The surface that this nanobody covers on its target, a bacterial DUF2185 domain-containing protein, is made mostly of strands and loops. It combines aromatic and aliphatic side chains with a cluster of aspartates and the end of the C-terminal tail.

The target sequence: MLRRVTKLNSERRKDDSWPFRDPPEVAVFISKKILSGEEWIYCVTHDADDGAWQFHPASGFISEDDVSIVSLRTVYQLDPSIESLVDLPLGHMAWRETQRNSWEIQKNET

The starting binder sequence: QVQLVESGGGLVQAEGSLRLSCLVSGDVGGVVMLGWYRQAPGKQREFVARITGYGRTKYADSVRGRFTISKDNSKKTLYLQMGSLQPEDTAVYYCRLLSPGDYWGQGTQVTVSS

Here is the predicted structure of the unmutated complex.
């Protein structure tokens, strides 16, 4: 797991430890099961159409009641391993078979 | 193995309605997006509508206000409710699942007669 990526977005950092180009307060979508620790972050998307970040569990279909909107900072504090995804391009996803595996990158065709 | 099976296509009169279904089977993780695309004879496949795993919808301009995408997560089924159908909506309609992997169904024919 990468512990630190600090060489990007230096002109936009609110503090020196924040690794993403997006502000820490940007709203992102996540499962409540990931927030509670019941599931881990299996798949991350960086959406081409609006720049949104989404964090998905390994369980595929989730109820609408299981959806939460939180800050990107909240997700980073929950799982710092997403720091390795700061350069994930728009229209791409990162996924991993287990929480301890490296991320696999996939371009999402339109 | 992930499989997508569309149903509900057919012949319908102009101004009519149809409901397409797409059943997703197999072990699916990380449902990023489910969508409908269509291909008319002699044309390229085009986007119709999509719903993200977290429920955000998007529609092509040509169908906005007439078509509604939805899903039933407990049944692992994606729907397209098509209203006010016009002959220009005639096409083969394809279901798509984006997850780790990118999966397509075989398509279902929709024919709208004038």
């Amino acid at each position: 797991m990468l512990r630190r990526v600090t060489k990007l977005n230096s002109e936009r950092r609110k503090d020196d430890s924040w690794p993403f180009r997006d502000p820490p307060e940007v709203a992102v979508f996540i499962s409540k099961k990931i927030l509670s620790g019941e599931e881990w972050i299996y798949c991350v998307t960086h959406d081409a159409d609006d720049g949104a970040w989404q964090f998905h569990p390994a369980s595929g279909f989730i109820s609408e009641d299981d959806v939460s909107i939180v800050s990107l900072r909240t997700v980073y504090q929950l799982d710092p391993s997403i720091e390795s995804l700061v350069d994930l391009p728009l229209g791409h996803m990162a996924w991993r078979e287990t929480q301890r595996n490296s991320w696999e990158i996939q371009k999402n065709e339109t | 193995q992930v499989q997508l099976v569309e149903s509900g296509g057919g012949l319908v009169q102009a101004e009519g309605s149809l409901r397409l279904s797409c059943l997703v089977s197999g072990d699916v993780g990380g449902v990023v997006m489910l969508g409908w695309y269509r291909q008319a004879p002699g044309k390229q496949r085009e986007f119709v509508a999509r719903i993200t795993g977290y429920g955000r919808t998007k529609y092509a301009d040509s169908v906005r206000g007439r078509f509604t995408i939805s899903k039933d997560n407990s049944k692992k089924t994606l729907y397209l409710q098509m209203g006010s159908l016009q002959p220009e909506d005639t096409a083969v309609y394809y279901c798509r699942l984006l997850s780790p992997g990118d999966y397509w169904g075989q398509g279902t024919q929709v024919t709208v007669s004038s």

Residues are numbered sequentially along each chain, with no antibody numbering scheme. Every structure and binding outcome described here comes from computational prediction, and none has been measured.

In the starting complex, the binder's CDR1 and nearby framework gather around target Phe61. In CDR2, Tyr54 lies against target residues including Phe29, Phe55, Ile62 and Val67, while Arg50 and Arg56 pair with the target's aspartates. CDR3 rests on target Tyr42, Met93 and Trp95. Each trial mutates the baseline, the best design so far, and is judged against it.

Trial 1 makes the CDR1 mutation V31A, which is predicted to diminish binding. Alanine still touches target Gly60 and Phe61, but the hydrogen bond from this position's backbone to target His56 is lost. The branched valine may help hold the loop where that bond can form.

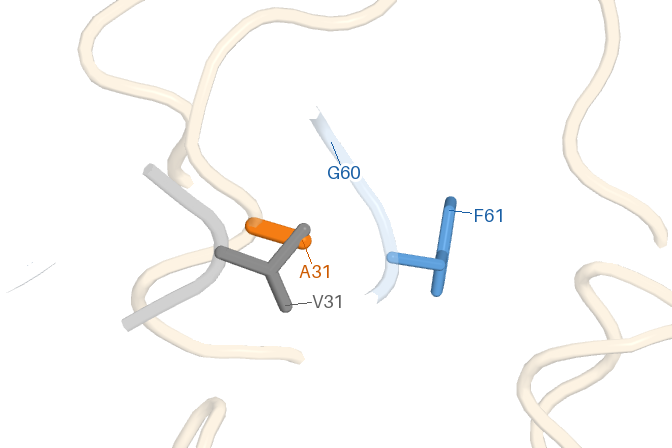
V31A beside target Gly60 and Phe61, with the old side chain in gray, the new one in orange and target residues in blue. Dashes in these pictures mark polar contacts in a single prediction; the text counts only contacts that most of the models share.

Trial 2 combines S99A and P100Y in CDR3 and gives a far poorer predicted binder. Ser99's backbone hydrogen bond to target Gln106 disappears, and alanine only grazes target Trp95. Tyr100 keeps the proline's contacts with target Tyr42 and Trp95 but trades Cys43 and Met93 for Glu97. Binder Gly101 also loses its bond to Gln106, suggesting a displaced loop, though neither mutation can be blamed alone.

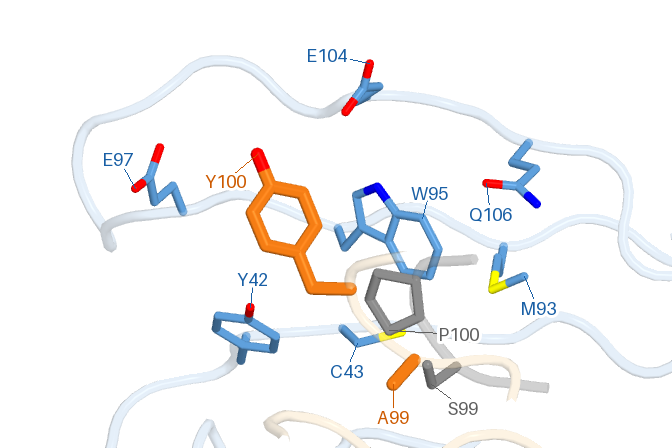
S99A and P100Y with target Tyr42, Met93, Trp95, Glu97 and Gln106.

In trial 3, G53N in CDR2 is predicted to boost binding. Glycine has no steady contact, whereas asparagine rests against target Ile62 and hydrogen bonds to the backbone of target Gly60 and Ile62. Binder Arg50 also gains a salt bridge to target Asp47. A side chain here appears to engage a loop that glycine cannot reach, and G53N enters the baseline.

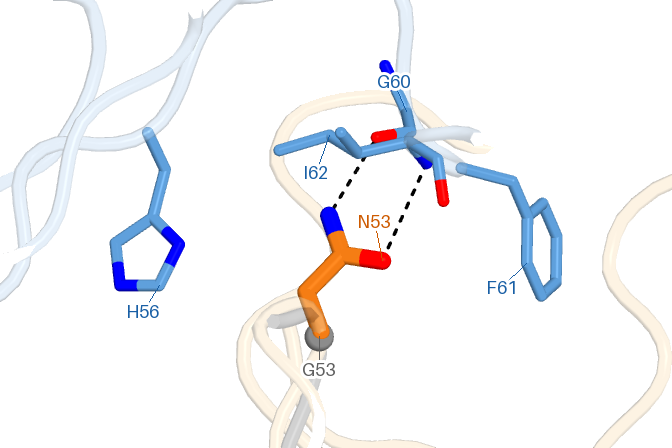
G53N beside target His56, Gly60, Phe61 and Ile62.

With V31D and P100L, trial 4 underperforms severely in silico. Asp31 exchanges a hydrogen bond with target His56 for one to the backbone of target Phe61. Leu100 still meets target Tyr42 and Trp95 but lacks the proline's backbone bond to Gln106, and binder Asn53 loses its bonds to the target backbone. Either a charge beside an aromatic ring or a looser CDR3 could be responsible.

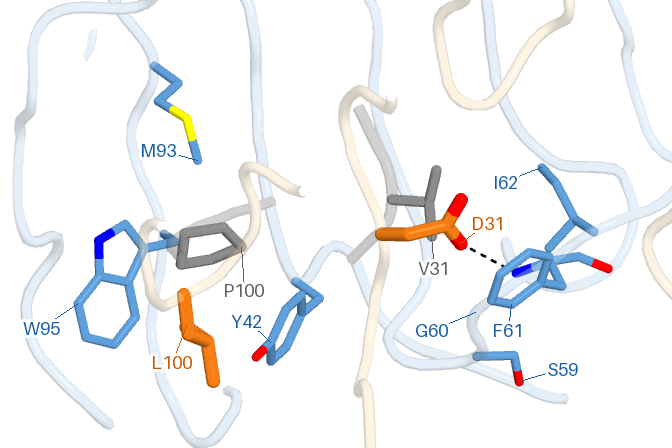
V31D and P100L with target Tyr42, Gly60, Phe61 and Trp95.

Trial 5, R56H in CDR2, yields a poorer predicted binder. Histidine stays against target Phe29 but gives up arginine's salt bridges to target Asp47 and Asp50. Being shorter and mostly uncharged, it is probably a weak partner for this acidic patch. Binder Thr52 and Tyr54 also lose contact with target Gln54.

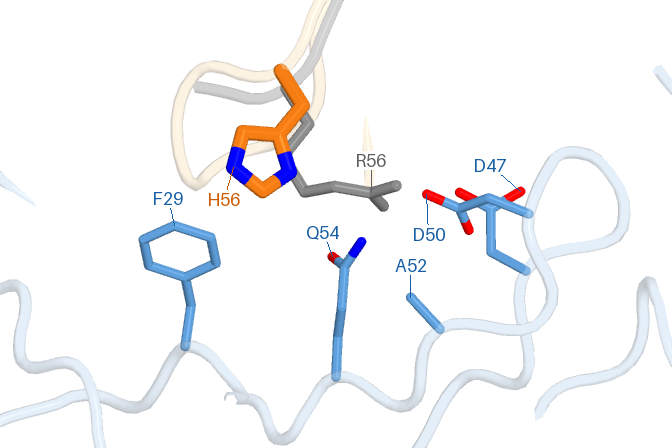
R56H near target Phe29, Asp47, Asp50 and Gln54.

Trial 6 introduces N53L and leaves predicted binding about the same. Leucine cannot make asparagine's hydrogen bonds to the target backbone, but it keeps the contact with target Ile62 and adds Phe61. Nonpolar packing may be making up for the lost bonds, perhaps helped by a new salt bridge from binder Lys71 to target Glu64. The baseline retains Asn53.

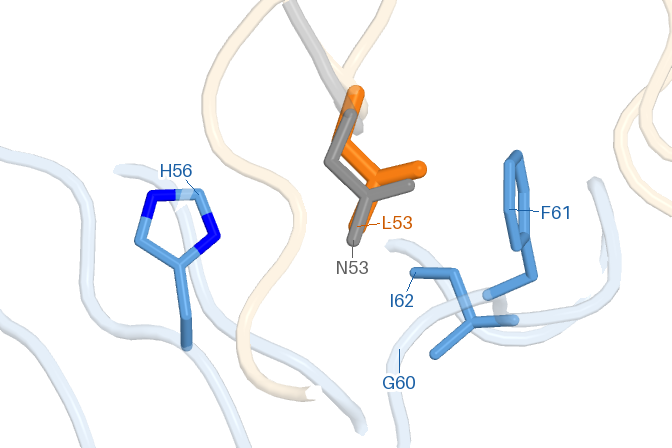
N53L beside target His56, Gly60, Phe61 and Ile62.

Trial 7 pairs G29S in CDR1 with S99P in CDR3, and the design outperforms the baseline in silico. Position 29 only brushes the target before and after. Position 99 goes from glancing contacts to packing against target Tyr42, Met93 and Trp95. Proline's compact ring plausibly suits this nonpolar patch and stiffens the loop, although the trial does not separate the two mutations. Both are carried forward.

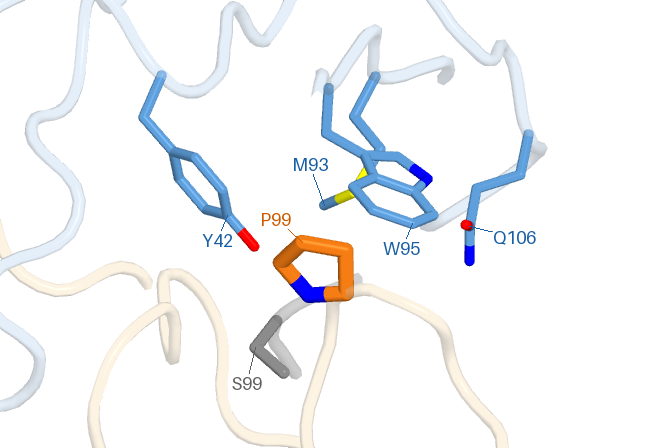
S99P with target Tyr42, Met93, Trp95 and Gln106.

In trial 8, V32L and Y54N together are predicted to diminish binding sharply. In the baseline, Val32 sits against target Tyr42, Cys43 and His56, while Tyr54 packs extensively and hydrogen bonds to the backbone of target Ser31 and Phe55. The mutant cannot be placed reliably on the target, so its contacts are unknown. Loss of the aromatic ring and crowding at position 32 are both possible causes.

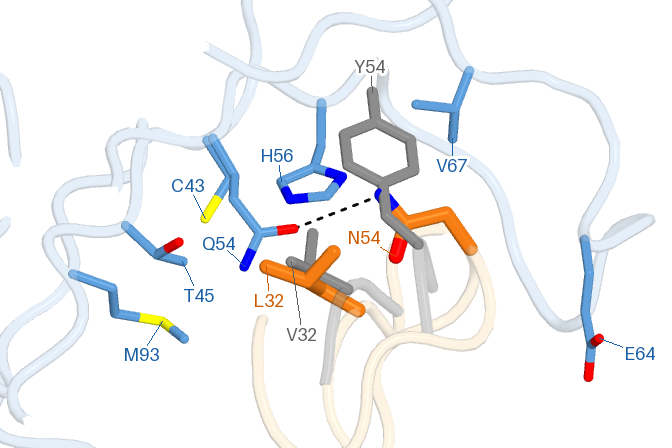
V32L and Y54N with target Cys43, Thr45, Gln54, His56 and Val67.

Trial 9 makes V32M alone, and the result is a much poorer predicted binder. Methionine keeps target Cys43 and His56, leaves Tyr42, and extends to Thr45 and Asn108. Meanwhile binder Met33 loses target Met93, and binder Arg50 loses its salt bridge to target Asp47. The longer side chain seems to fit only at the expense of other contacts.

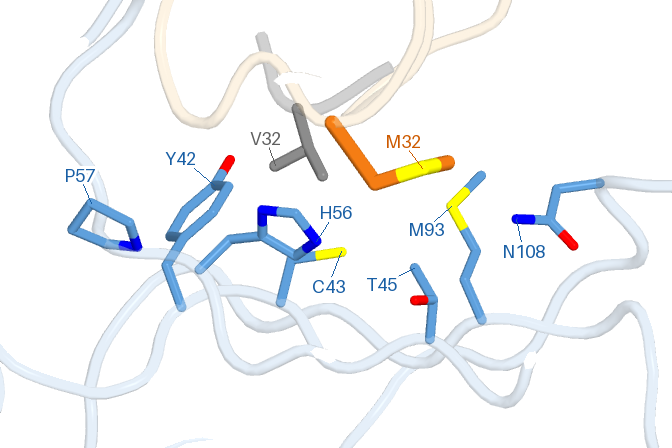
V32M among target Tyr42, Cys43, Thr45, His56 and Asn108.

G30S and P99S, made together in trial 10, underperform in silico. Gly30's backbone hydrogen bonds to target Tyr42 and Ala58 give way to serine packing on Tyr42 and bonding to the backbone of target Pro57. Returning position 99 to serine removes its packing on target Tyr42, Met93 and Trp95. That lost packing is a plausible cost, but this trial alone cannot assign it.

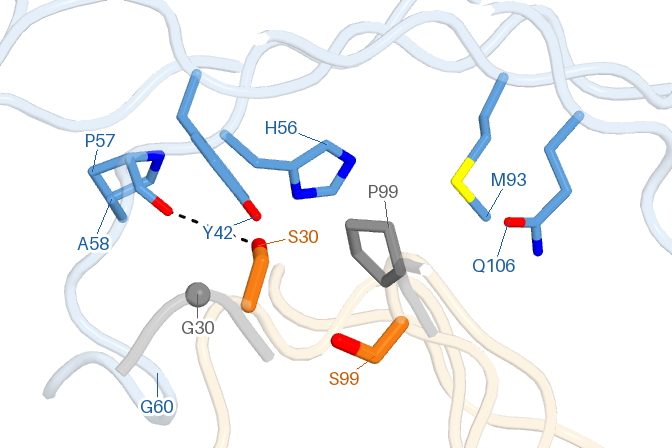
G30S and P99S with target Tyr42, Pro57, Ala58, Met93 and Gln106.

Trial 11 tests Y54T, which is predicted to diminish binding greatly. Threonine touches only target Gln54, to which it hydrogen bonds, and Val67. Gone are tyrosine's contacts with target Phe29, Ile30, His56 and Ile62, along with its bonds to the backbone of Ser31 and Phe55. The site appears to need a large ring that fills the space and carries a hydroxyl to those backbone groups.

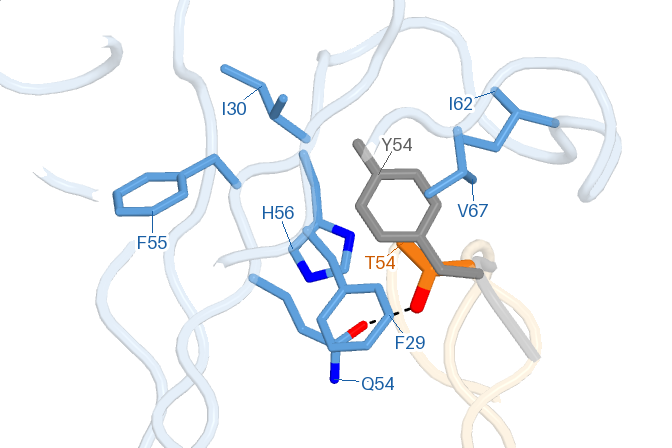
Y54T among target Phe29, Ile30, Gln54, Phe55, Ile62 and Val67.

Trial 12 joins R56K to L98V and produces a far poorer predicted binder. Lysine forms salt bridges with target Asp47, Asp49 and Asp50 but lacks arginine's packing against target Phe29 and Gln54. In CDR3, the shorter Val98 holds target Met93 and no longer reaches Asn108. Keeping the charge does not protect this design, and lost packing at either position may explain why.

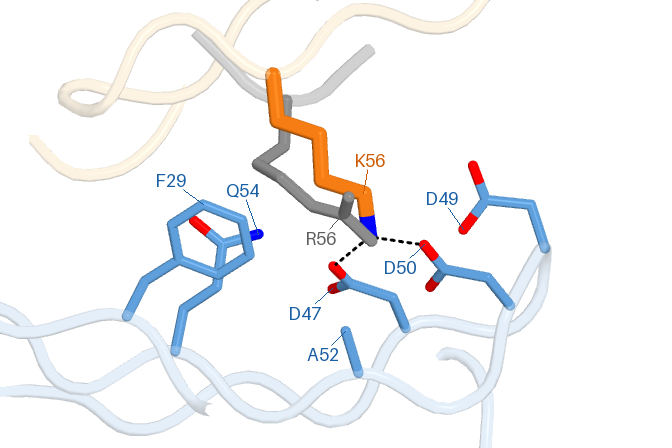
R56K near target Phe29, Asp47, Asp49, Asp50 and Gln54.

The CDR1 mutation M33I in trial 13 gives a better predicted binder. Isoleucine touches target Met93 and Asn108, just as methionine does, and binder Asn53 shifts its hydrogen bond from the backbone of target Gly60 to that of Phe61. These contacts do not explain the gain, though a less flexible, branched side chain might steady the loop. M33I joins the baseline.

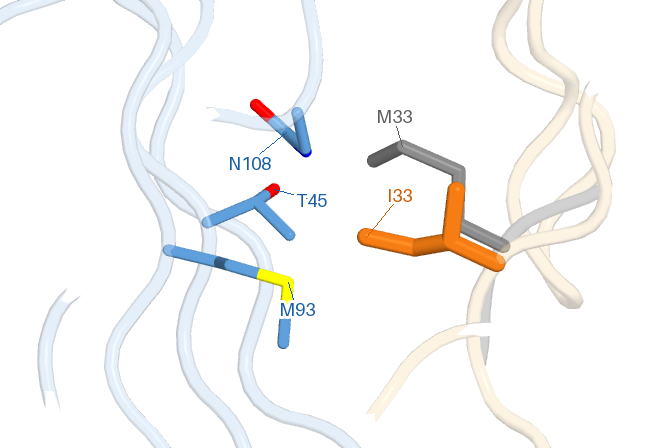
M33I beside target Thr45, Met93 and Asn108.

Trial 14, with I33L and R56T, underperforms in silico. Leucine preserves the contacts with target Met93 and Asn108. Threonine touches target Phe29 and hydrogen bonds to Gln54, but the salt bridges to Asp47 and Asp50 are gone. This resembles R56H and suggests that lost charge matters, although a cost from I33L cannot be excluded.

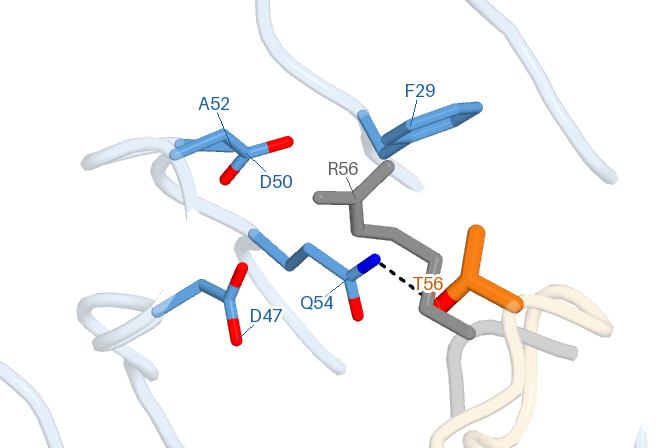
R56T near target Phe29, Asp47, Asp50 and Gln54.

In trial 15, G30S on its own performs about as well as the baseline in silico. Serine packs against target Tyr42 and Ala58 in place of glycine's backbone bonds to them, while binder Val31 gains a backbone bond to target Ser59. The exchange seems roughly even, which points to P99S as the likelier cause of the loss in trial 10, though that baseline lacks M33I. Gly30 stays.

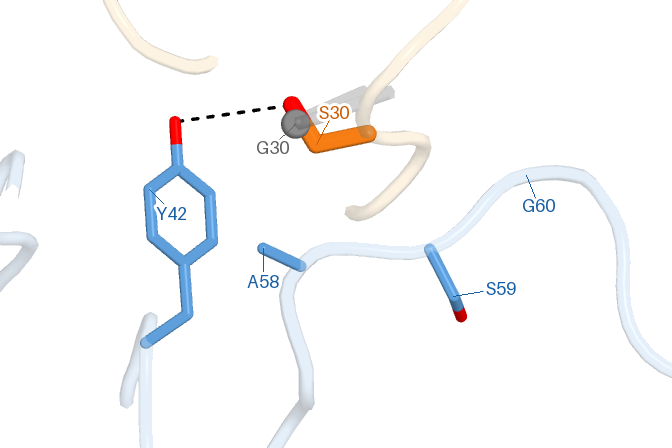
G30S beside target Tyr42, Ala58, Ser59 and Gly60.

Trial 16 makes P99Y, and the design underperforms by a wide margin in silico. Tyrosine contacts the same target residues as proline, Tyr42, Met93 and Trp95, so the local contacts do not account for the drop. Farther away, binder Phe47 and Arg50 lose packing on the target's tail. The larger ring or the freer backbone may alter how the nanobody sits.

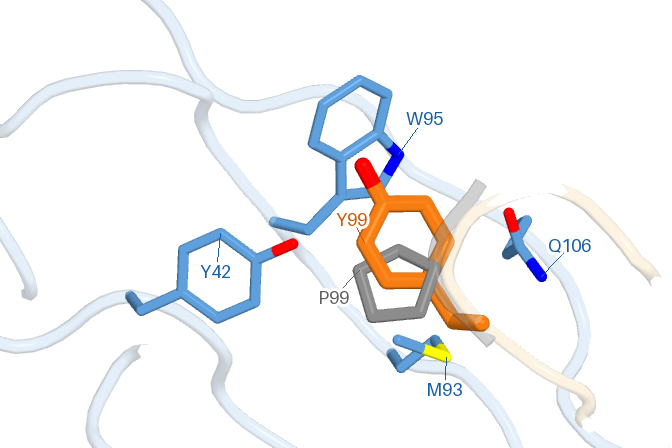
P99Y with target Tyr42, Met93, Trp95 and Gln106.

L34V in CDR1, trial 17, makes little difference to predicted binding. Valine touches target Phe61 as leucine does, although binder Ile33 loses its contact with target Met93. Either aliphatic side chain seems adequate here, and the baseline keeps Leu34.

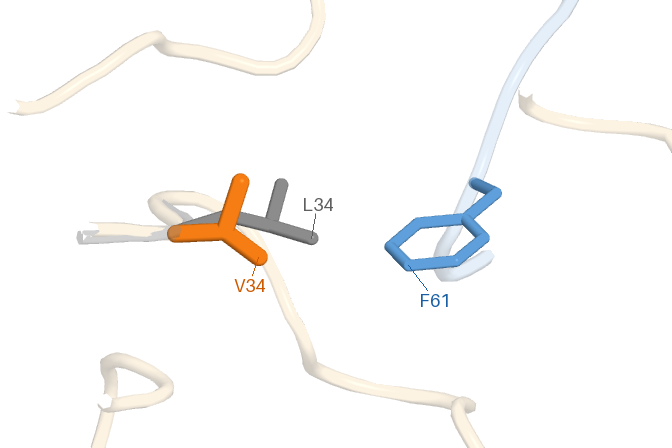
L34V beside target Phe61.

The best design overall is the one from trial 13, carrying G29S, M33I, G53N and S99P. It is a far better predicted binder than the starting nanobody, and its interface is modelled with confidence.

Its sequence: QVQLVESGGGLVQAEGSLRLSCLVSGDVSGVVILGWYRQAPGKQREFVARITNYGRTKYADSVRGRFTISKDNSKKTLYLQMGSLQPEDTAVYYCRLLPPGDYWGQGTQVTVSS

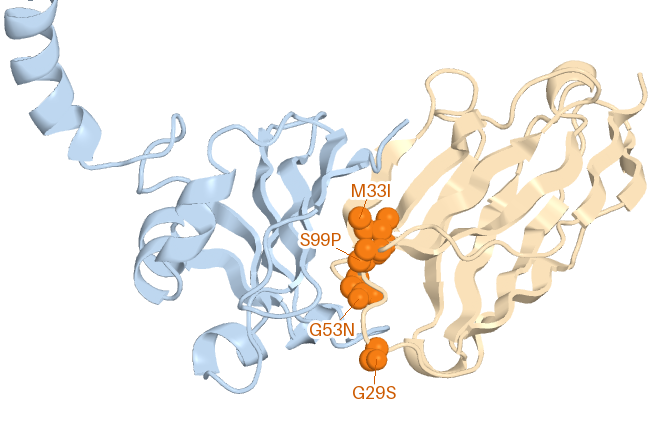
The whole final complex, with the target in pale blue, the binder in pale orange and side chains that differ from the start as orange spheres.

Against this target, the predictions favor a binder anchored through CDR2. Tyr54 supplies a large ring and hydrogen bonds to the target backbone, and Arg56 both pairs with target Asp47 and Asp50 and lies against Phe29. Binder position 53 benefits from a side chain that reaches target Ile62, with asparagine and leucine serving about equally. In CDR3, the favored design has prolines at 99 and 100 over the patch formed by target Tyr42, Met93 and Trp95, with binder Leu98 alongside, although positions 98 and 100 are tested only in pairs of mutations. In CDR1, the predictions prefer compact, branched residues: valine at 31 and 32, isoleucine at 33, and leucine or valine at 34 against target Phe61. They argue against shrinking binder Tyr54 or Val31, removing the charge of Arg56, lengthening Val32, or replacing Pro99 with a bulky aromatic residue.